Antibody Fv designs against a SUI1 domain-containing protein

A histidine on one of the target's helices, ringed by side chains from two antibody loops, was the most distinctive residue of this site. The target was a SUI1 domain-containing protein from unclassified Elusimicrobiota, possibly just one domain of it, and the binder was an antibody Fv.

Target sequence: MVDTKDPDGGTHGTPRQPQPVRLAFQRGARGSGVTRLEGLVMHPTHKDLMLGKLKKQLGCGGALKNGTFEFQGDHRDKLGQIMHADGYRVKRIGG

Starting heavy and light chains: VH: EVQLVESGGGLVQPGGSLRLSCAASGYIYRFQPMHWVRQAPGKGLEWVGYNIEGLGVTNYNEKFKGRFTISSDKSKNTAYLQMNSLRAEDTAVYYCSRELGMYGLEYWGQGTLVTVSS VL: DIQMTQSPSSLSASVGDRVTITCRASQAIGSYLAWYQQKPGKAPKLLIYSASSLETGVPSRFSGSGSGTDFTLTISSLQPEDFATYYCQEYFGLPYTFGQGTKVEIK

This is the structural model for those sequences.
């Protein structure tokens, strides 16, 4: 696969992931909110490990809900970069 | 195209050591595990363990813990299996294999033969 | 640890036969079950994942069924290239474990 800068496309070979992972931000009070990473195809045990790693990298609280990652604050840019660097296609969805 | 190539197999004396390599190409997939699986001649498949390089996680079949060490080198896109205190029963073809989420072990190398014999 | 028991250990069959291989887990594993085909001197090849999903490029004569503890691989009409050893494997929990294998031979 050709390396691209499209946020919805991967930079390397496409992982076995039929749809892009999706990034959303749900705005909250006083400029707060929650970043969601949705649609990642990954074994639940490995998602738990990934949650721990990403909370540390982003410096924030987070949780897994029904296979979707949630992170406190707006981390769409950095989380998008992290996922894209690992070859995942990433799609931002409106708010 | 995803490719996995094992190397480093050969003949070694009991009590000896050997390091196997698994060179990966075709993409970077650091948040998914790279597994080691072995197969003794004429026998079935046996899971050795895995490393998830992007998460800094390694898990072993307890049978091998303390003798085998799984690691990786990001700069070379390569996984390693360090085998110490080798015994005759460690004689096997060793495969590296990649797990893609909920798809099982989808990609396999061709394997490398380790023979532990006097 | 989860134990995976395959049945039978071997079988003889003719081209065109319907072949059924079973795999039993010692505890419930949901649908975290894969089937592999292996020919002599070659690496295993993934056939079925998630108990019943056919891997890309695998002929439709292969099918998988089951959930929980009891699983089946079926080859609806055996072809010459299907003579091989077949393994089930759970990936529900660590350590991942394989069945002992089922050798499918020419009758």
């Amino acid at each position: 696969m050709v390396d691209t800068k499209d946020p919805d496309g991967g930079t390397h070979g496409t992982p076995r992931q039929p749809q892009p992972v999706r990034l959303a931000f749900q705005r909250g009070a006083r400029g707060s909110g929650v970043t969601r990473l949705e649609g990642l195809v990954m074994h639940p045990t490995h998602k738990d490990l990934m949650l721990g790693k990403l909370k540390k990298q982003l410096g924030c609280g987070g949780a897994l809900k029904n296979g979707t990652f949630e992170f406190q604050g707006d981390h769409r840019d950095k989380l998008g970069q992290i996922m894209h660097a690992d070859g995942y296609r990433v799609k931002r969805i409106g708010g | 195209e995803v490719q996995l190539v094992e190397s480093g197999g050969g003949l070694v004396q009991p009590g000896g050591s050997l390091r196997l390599s698994c060179a990966a190409s075709g993409y970077i997939y650091r948040f998914q595990p790279m597994h080691w699986v072995r197969q003794a001649p004429g026998k079935g498949l046996e899971w050795v363990g895995y490393n998830i390089e992007g998460l800094g996680v390694t898990n072993y079949n307890e049978k091998f813990k303390g003798r085998f060490t799984i690691s990786s080198d990001k700069s070379k896109n390569t996984a390693y299996l360090q085998m110490n205190s080798l015994r005759a029963e460690d004689t096997a073809v060793y495969y590296c294999s990649r797990e893609l989420g909920m798809y099982g072990l989808e990609y396999w190398g061709q394997g490398t033969l380790v023979t532990v014999s006097s | 640890d989860i134990q995976m028991t395959q049945s039978p250990s071997s079988l003889s069959a003719s081209v065109g036969d319907r072949v059924t291989i079973t795999c039993r887990a010692s505890q419930a594993i949901g649908s975290y079950l894969a089937w592999y085909q292996q020919k002599p001197g070659k690496a295993p090849k993934l056939l079925i994942y998630s108990a019943s999903s056919l891997e890309t490029g695998v002929p439709s004569r292969f099918s998988g069924s089951g959930s929980g503890t009891d699983f089946t691989l079926t080859i609806s009409s055996l072809q010459p290239e299907d003579f091989a050893t077949y393994y089930c494997q759970e990936y529900f929990g660590l350590p991942y474990t394989f069945g002992q294998g089922t050798k499918v031979e020419i009758k």

Structures and outcomes were all computed rather than measured, with each effect reflecting how a predicted interface scored. Numbering runs sequentially along each chain. H: and L: mark the antibody's heavy and light chains, and residues without a prefix belong to the target.

That histidine, His46, met H:Pro33, H:Tyr50 and H:Ile52. Around it lay a largely nonpolar helical surface (Leu49, Met50, Ile82), the polar Asp86 and Tyr88, and loops carrying His43 and Arg16. A script chose the substitutions, and each candidate was built on and compared with the current lead, initially the starting design.

The first candidate combined H:R30E and H:G101Y. H:Arg30 in CDR-H1 had hydrogen bonded through its backbone to Asp86, and H:Gly101 in CDR-H3 had grazed Val41, Met42 and His43. The result was a large predicted loss, with no reliable placement of the antibody. A glutamate near Asp86 may have been repelled, or a tyrosine may not have fitted in the space of a glycine.

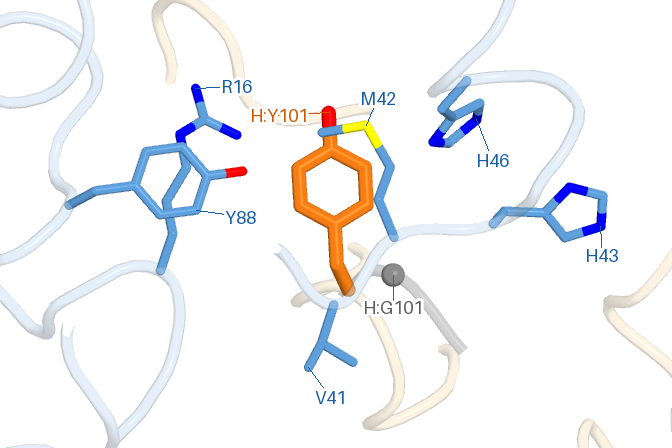
H:G101Y near Val41, Met42 and His43, with the old side chain gray, the new one orange and target residues blue. In every panel, a dashed line is a polar contact in that particular model; the text counts only contacts that most of the models share.

H:Y27L and H:E99L came next. H:Tyr27 in CDR-H1 had brushed His12, while H:Glu99 in CDR-H3 lay at the edge of His43 and His46. This candidate scored far below the current lead and had no dependable pose. Such light contacts did not explain the loss, though leucine may have been a poor neighbor for two polar histidines.

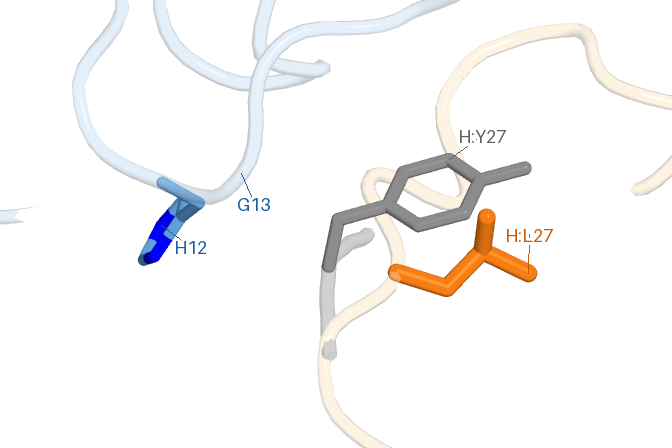
H:Y27L beside His12 and Gly13.

L:F92K replaced a CDR-L3 phenylalanine that only just reached His43. It brought a predicted gain and was carried forward. The lysine made slight contact with His43 and Thr45. No new bond accounted for the gain, but a flexible, charged side chain may have suited this polar margin better than an aromatic ring.

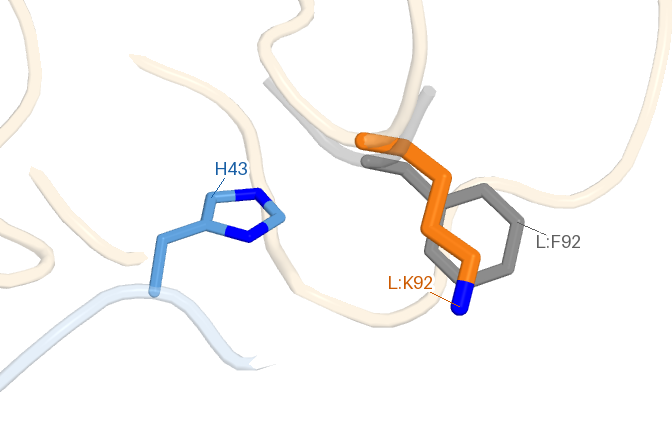
L:F92K beside His43.

H:E99Q and H:L100E changed adjacent CDR-H3 residues, the glutamate skirting His43 and His46 and a leucine resting against Arg16. The pair scored above the current lead, and both were kept. H:Gln99 retained the faint histidine contacts, H:Glu100 only grazed Arg16, and H:Tyr107 gained a hydrogen bond to Thr14. Moving the negative charge toward the arginine may have helped, although no salt bridge formed from position 100.

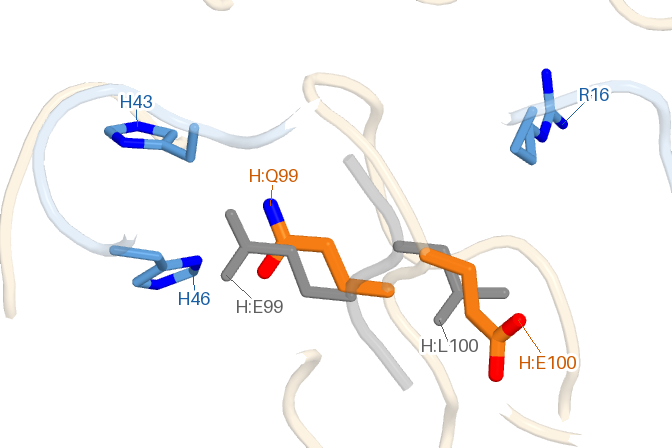
H:E99Q and H:L100E with Arg16, His43 and His46.

H:E100L restored the leucine at that light Arg16 contact, alongside H:G104P at a glycine with no persistent target contact. The prediction was essentially unchanged, and neither was adopted. In a shifted pose, H:Leu100 lay against Pro15 and Arg16, while the proline stayed clear of the target. Other CDR-H3 residues gained contacts with His43, Pro44 and Arg16, but H:Gln32 lost Val41 and Met42, and H:Tyr50 lost its hydrogen bond to His46. These changes probably offset one another.

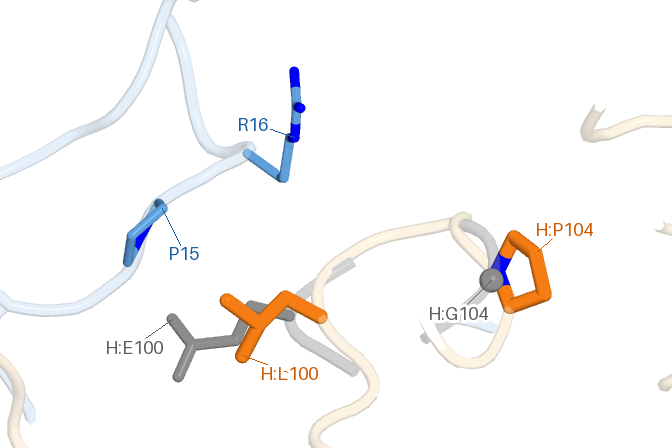
H:E100L and H:G104P with Pro15 and Arg16.

Another candidate paired H:F31G with L:Y96I. H:Phe31 in CDR-H1 had nestled against Met50, Ile82, Met83 and Asp86, with a backbone hydrogen bond to the last of these. L:Tyr96 in CDR-L3 had only skimmed His43 and His46. A large predicted loss followed, and the pose became uncertain. Removing the ring from a hydrophobic patch seemed the likelier cause, though it was not tested alone.

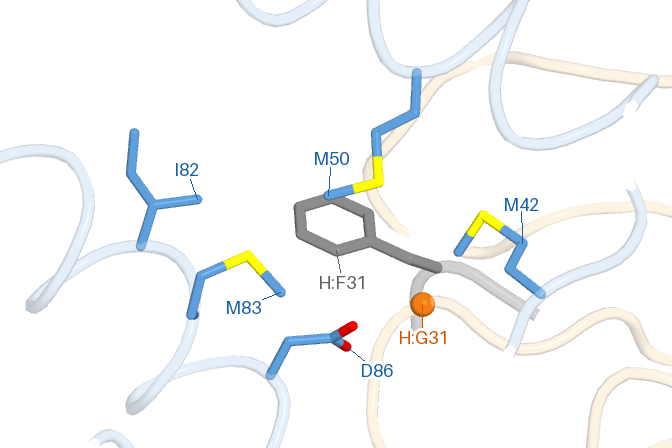
H:F31G facing Met50, Ile82, Met83 and Asp86.

H:Y107Q and L:K92N replaced the CDR-H3 tyrosine hydrogen bonded to Thr14 and the lysine lightly touching His43 and Thr45. Together they scored far below the current lead. The antibody took a different pose, in which H:Gln107 had no lasting contact and the backbone of L:Asn92 hydrogen bonded to His46. That bond evidently did not make up for the rearrangement, which either substitution could have caused.

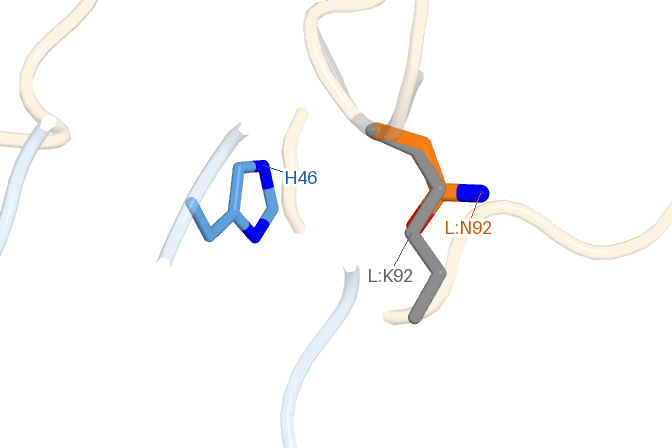
L:K92N beside His46.

H:Y29K and H:L55Y were tried together. H:Tyr29 in CDR-H1 had leaned on Gly87 and Tyr88, and H:Leu55 in CDR-H2 had covered Leu49, Met50 and Lys53. The predicted loss was large, and no trustworthy pose emerged. Lysine would have given up a flat packing surface, while tyrosine may have been too bulky against the helix.

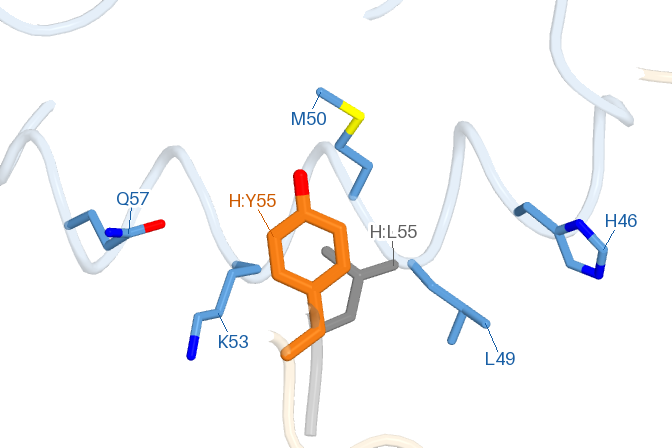
H:L55Y facing Leu49, Met50 and Lys53.

The next pair was H:Y27H and H:M102G. By then H:Tyr27 sat against His12 and bonded to it through its backbone, and H:Met102 in CDR-H3 contacted Met42. This candidate gave a predicted gain and became the current lead. H:His27 hydrogen bonded to the Gly87 backbone, and H:Gly102 just reached Met42 and His43. H:Phe31 gained contact with Tyr88 but lost its bond to Asp86, H:Arg30 now bonded to the Asp86 backbone, and H:Gln32 lost Met42. A smaller polar ring or a less crowded CDR-H3 could each have improved the fit.

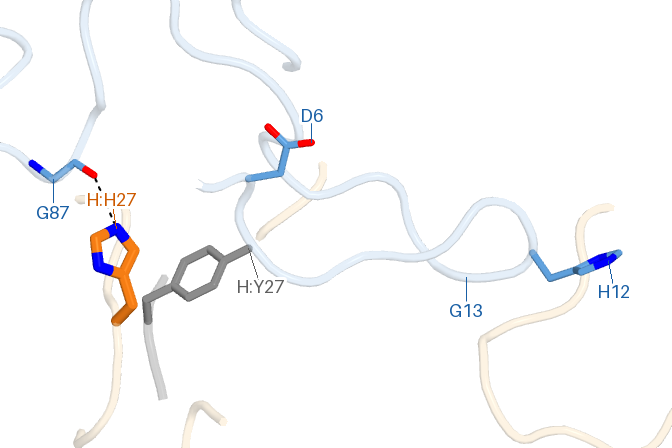
H:Y27H with His12, Gly13 and Gly87.

L:Y96D put an acid in place of the tyrosine at the fringe of His43 and His46. It scored about level with the current lead and was not retained. The aspartate made no consistent contact, so the ring had apparently contributed little. This also pointed toward H:F31G as the source of the earlier paired loss.

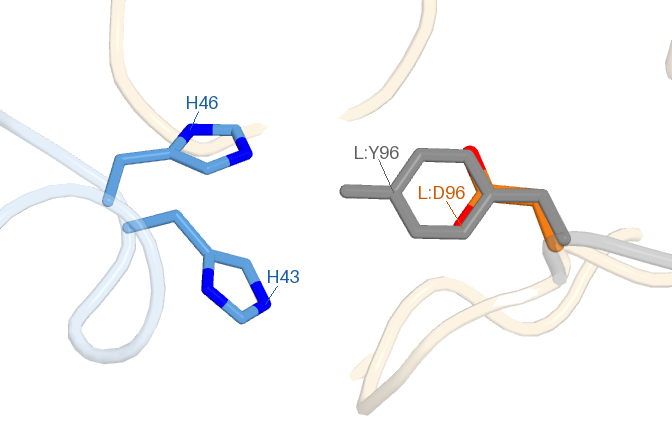
L:Y96D near His43 and His46.

H:Y29F and H:Y107F each removed a hydroxyl. H:Tyr29 had lain against Gln17, Gly87 and Tyr88, and H:Tyr107 now touched and hydrogen bonded to Arg16. There was no clear predicted change, so the tyrosines stayed. Both phenylalanines preserved the packing, while H:Gln32 regained Met42 and H:Arg30 lost its backbone bond to Asp86. The rings seemed to matter more than their hydroxyls.

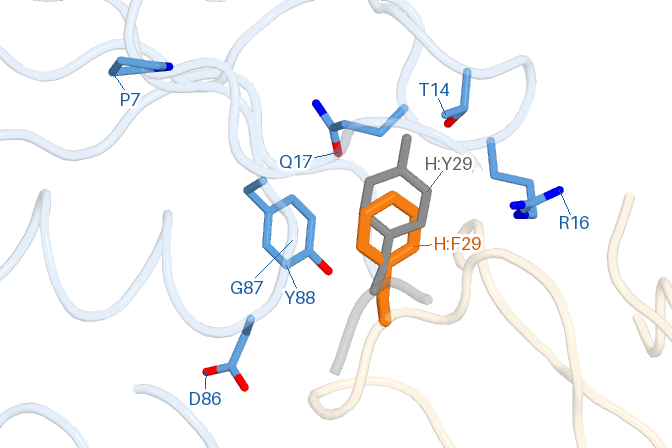
H:Y29F with Gln17, Gly87 and Tyr88.

H:E106T shortened a CDR-H3 glutamate that had formed a salt bridge with Arg16 at the start but now rested on Thr14. The candidate scored much like the current lead and was set aside. Threonine made no regular contact with the target, suggesting that the Thr14 contact was dispensable.

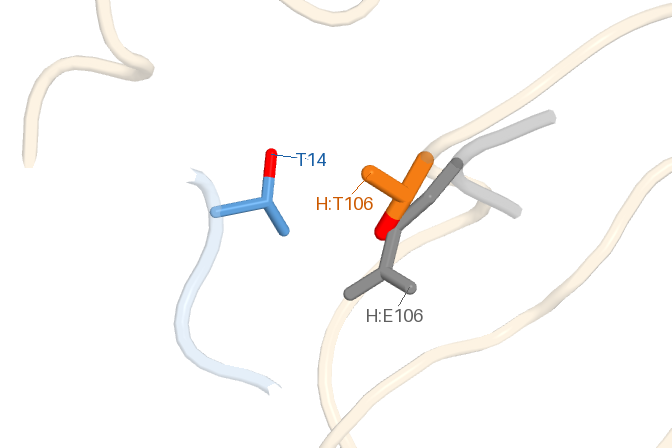
H:E106T beside Thr14.

L:Y32R and L:Y91T altered two light-chain tyrosines. L:Tyr32 in CDR-L1 had pressed against His43 and Pro44, and the backbone of L:Tyr91 in CDR-L3 had hydrogen bonded to His43. The outcome was a predicted loss. L:Thr91 kept the backbone bond and L:Arg32 formed a salt bridge with Asp6, but the pose shifted and H:Leu55 lost Leu49. The new charge pair probably did not repay the lost packing.

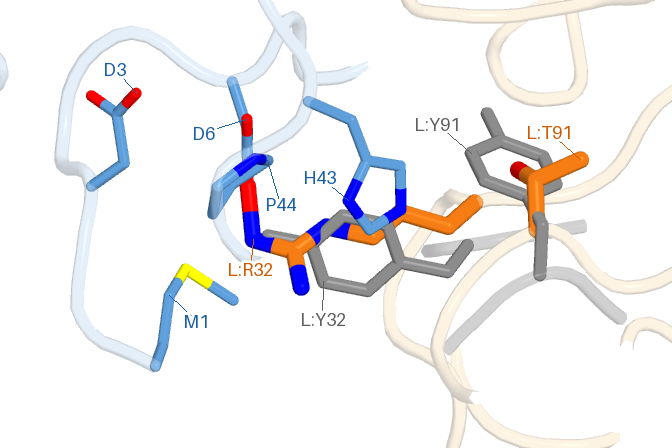
L:Y32R and L:Y91T with Asp6, His43 and Pro44.

H:I52H exchanged the CDR-H2 isoleucine lying against His46. On its own, it scored far below the current lead. The new histidine still touched His46, so the contacts alone did not explain the loss. A flat, polar ring may have fitted poorly where a branched hydrocarbon had sat.

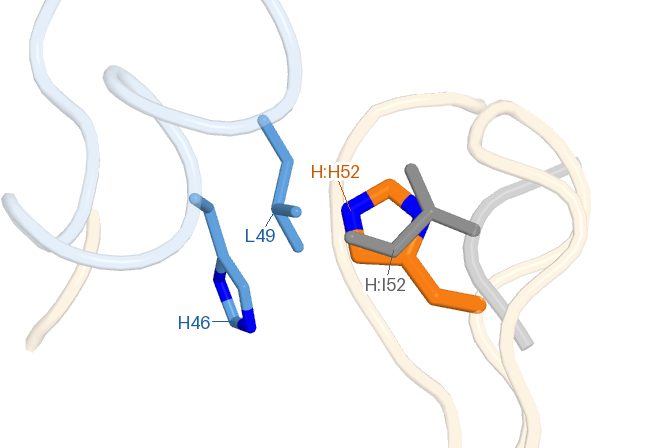
H:I52H beside His46 and Leu49.

L:Y49F removed the hydroxyl from a framework tyrosine that hydrogen bonded to the Gly13 backbone and lay along Gly13, Thr14 and Pro15. The prediction hardly moved, and the substitution was dropped. Phenylalanine held none of those contacts steadily, which suggested that this stretch of loop added little.

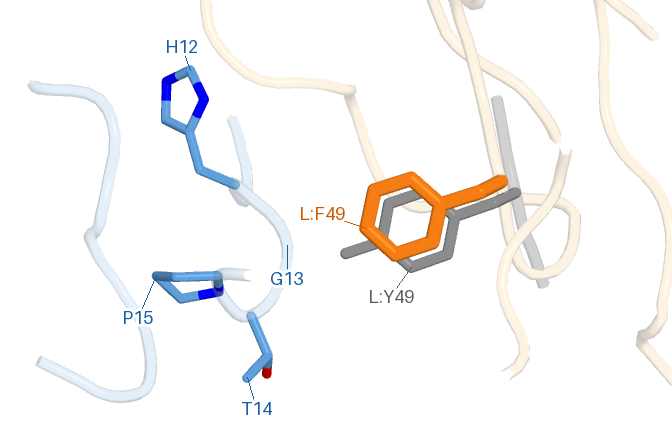
L:Y49F near Gly13, Thr14 and Pro15.

H:H27F and L:Y32N replaced the histidine bonded to Gly87 and the tyrosine against His43 and Pro44. This combination scored below the current lead. H:Phe27 touched His12, Asp86 and Gly87 without a hydrogen bond, L:Asn32 merely brushed His43, and H:Arg30 lost its hold on Asp86. Either substitution could have been responsible, although both candidates that replaced L:Tyr32 gave predicted losses.

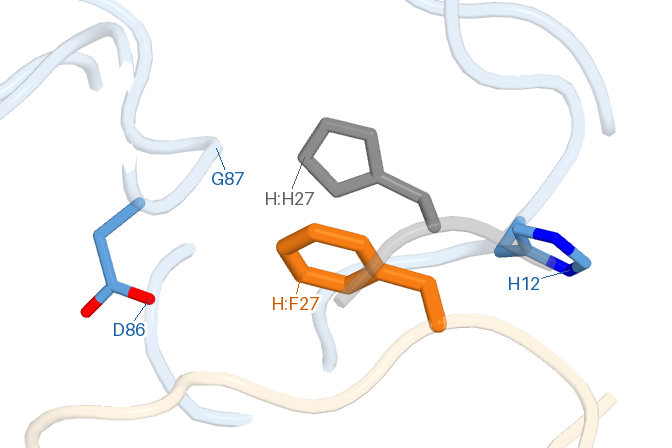
H:H27F with His12, Asp86 and Gly87.

H:L55D placed an aspartate where leucine had covered Leu49, Met50 and Lys53. This single substitution caused a large predicted loss and left the antibody without a credible pose. Despite the nearby lysine, the surface probably needed hydrophobic cover, and burying a carboxylate against leucine and methionine would be costly.

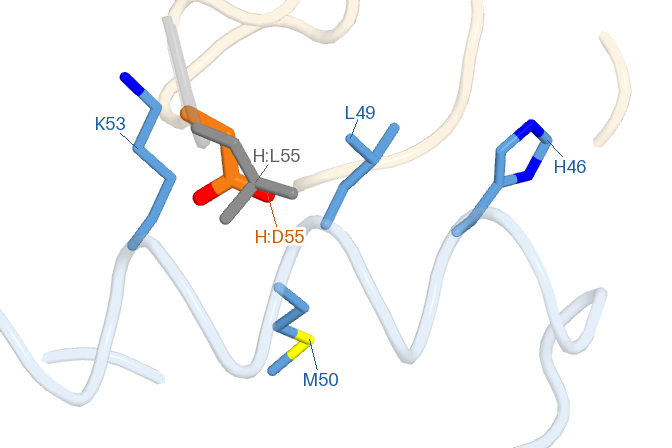
H:L55D facing Leu49, Met50 and Lys53.

H:R30T replaced the arginine that lay against Asp86 and shared a backbone-to-backbone hydrogen bond with it. The candidate scored above the current lead and was carried forward. H:Thr30 bonded to Asp86 through both its backbone and its side chain. H:Phe31 recovered its own bond to Asp86 while losing Tyr88, H:His27 moved its bond from Gly87 to the Asp86 backbone, and H:Gln32 regained Met42. A short hydroxyl side chain seemed to suit this aspartate better than the long arginine, which had formed no salt bridge with it.

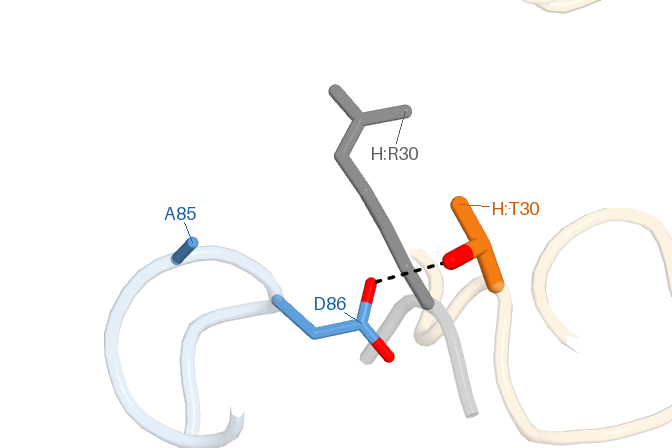
H:R30T beside Ala85 and Asp86.

That candidate was the best overall, scoring far above the starting design with a confidently predicted interface. It carried H:Y27H, H:R30T, H:E99Q, H:L100E, H:M102G and L:F92K.

Final heavy and light chains: VH: EVQLVESGGGLVQPGGSLRLSCAASGHIYTFQPMHWVRQAPGKGLEWVGYNIEGLGVTNYNEKFKGRFTISSDKSKNTAYLQMNSLRAEDTAVYYCSRQEGGYGLEYWGQGTLVTVSS VL: DIQMTQSPSSLSASVGDRVTITCRASQAIGSYLAWYQQKPGKAPKLLIYSASSLETGVPSRFSGSGSGTDFTLTISSLQPEDFATYYCQEYKGLPYTFGQGTKVEIK

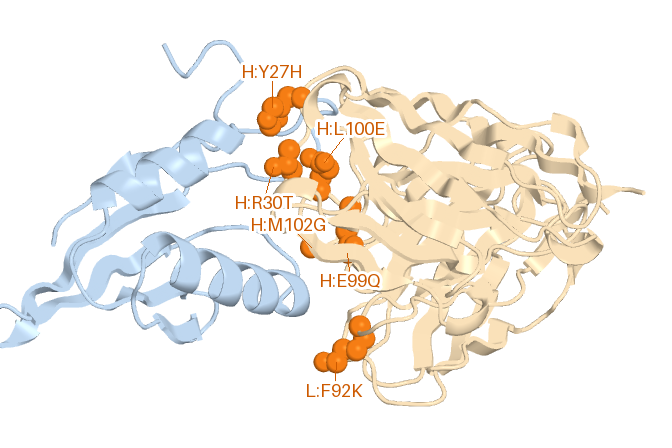
The final complex, with the target pale blue, the binder pale orange and side chains that differ from the start as orange spheres.

The predictions favored a binder that covered the helical surface with well-fitted nonpolar side chains: H:Ile52 on His46, H:Leu55 across Leu49, Met50 and Lys53, and H:Phe31 against Met50, Ile82 and Met83. The evidence was most direct at H:52 and H:55, where single polar replacements brought large predicted losses. At Asp86, the predictions favored compact hydrogen bonding, from H:Thr30 supported by H:His27 and the H:Phe31 backbone.

Aromatic rings appeared useful at H:29 beside Tyr88, at H:107 beside Arg16 and at L:32 over His43 and Pro44, although these were only changed in pairs. Arg16 ended among the acidic H:Glu100, H:Glu106 and L:Glu55, but neither heavy-chain acid was shown to be essential. At the margins, lysine was favored over phenylalanine at L:92, while L:49 and L:96 tolerated the loss of their contacts. The predictions argued for avoiding charged or polar groups at the hydrophobic CDR-H2 contacts, stripping away interface rings, and trading established packing for an isolated hydrogen bond or salt bridge.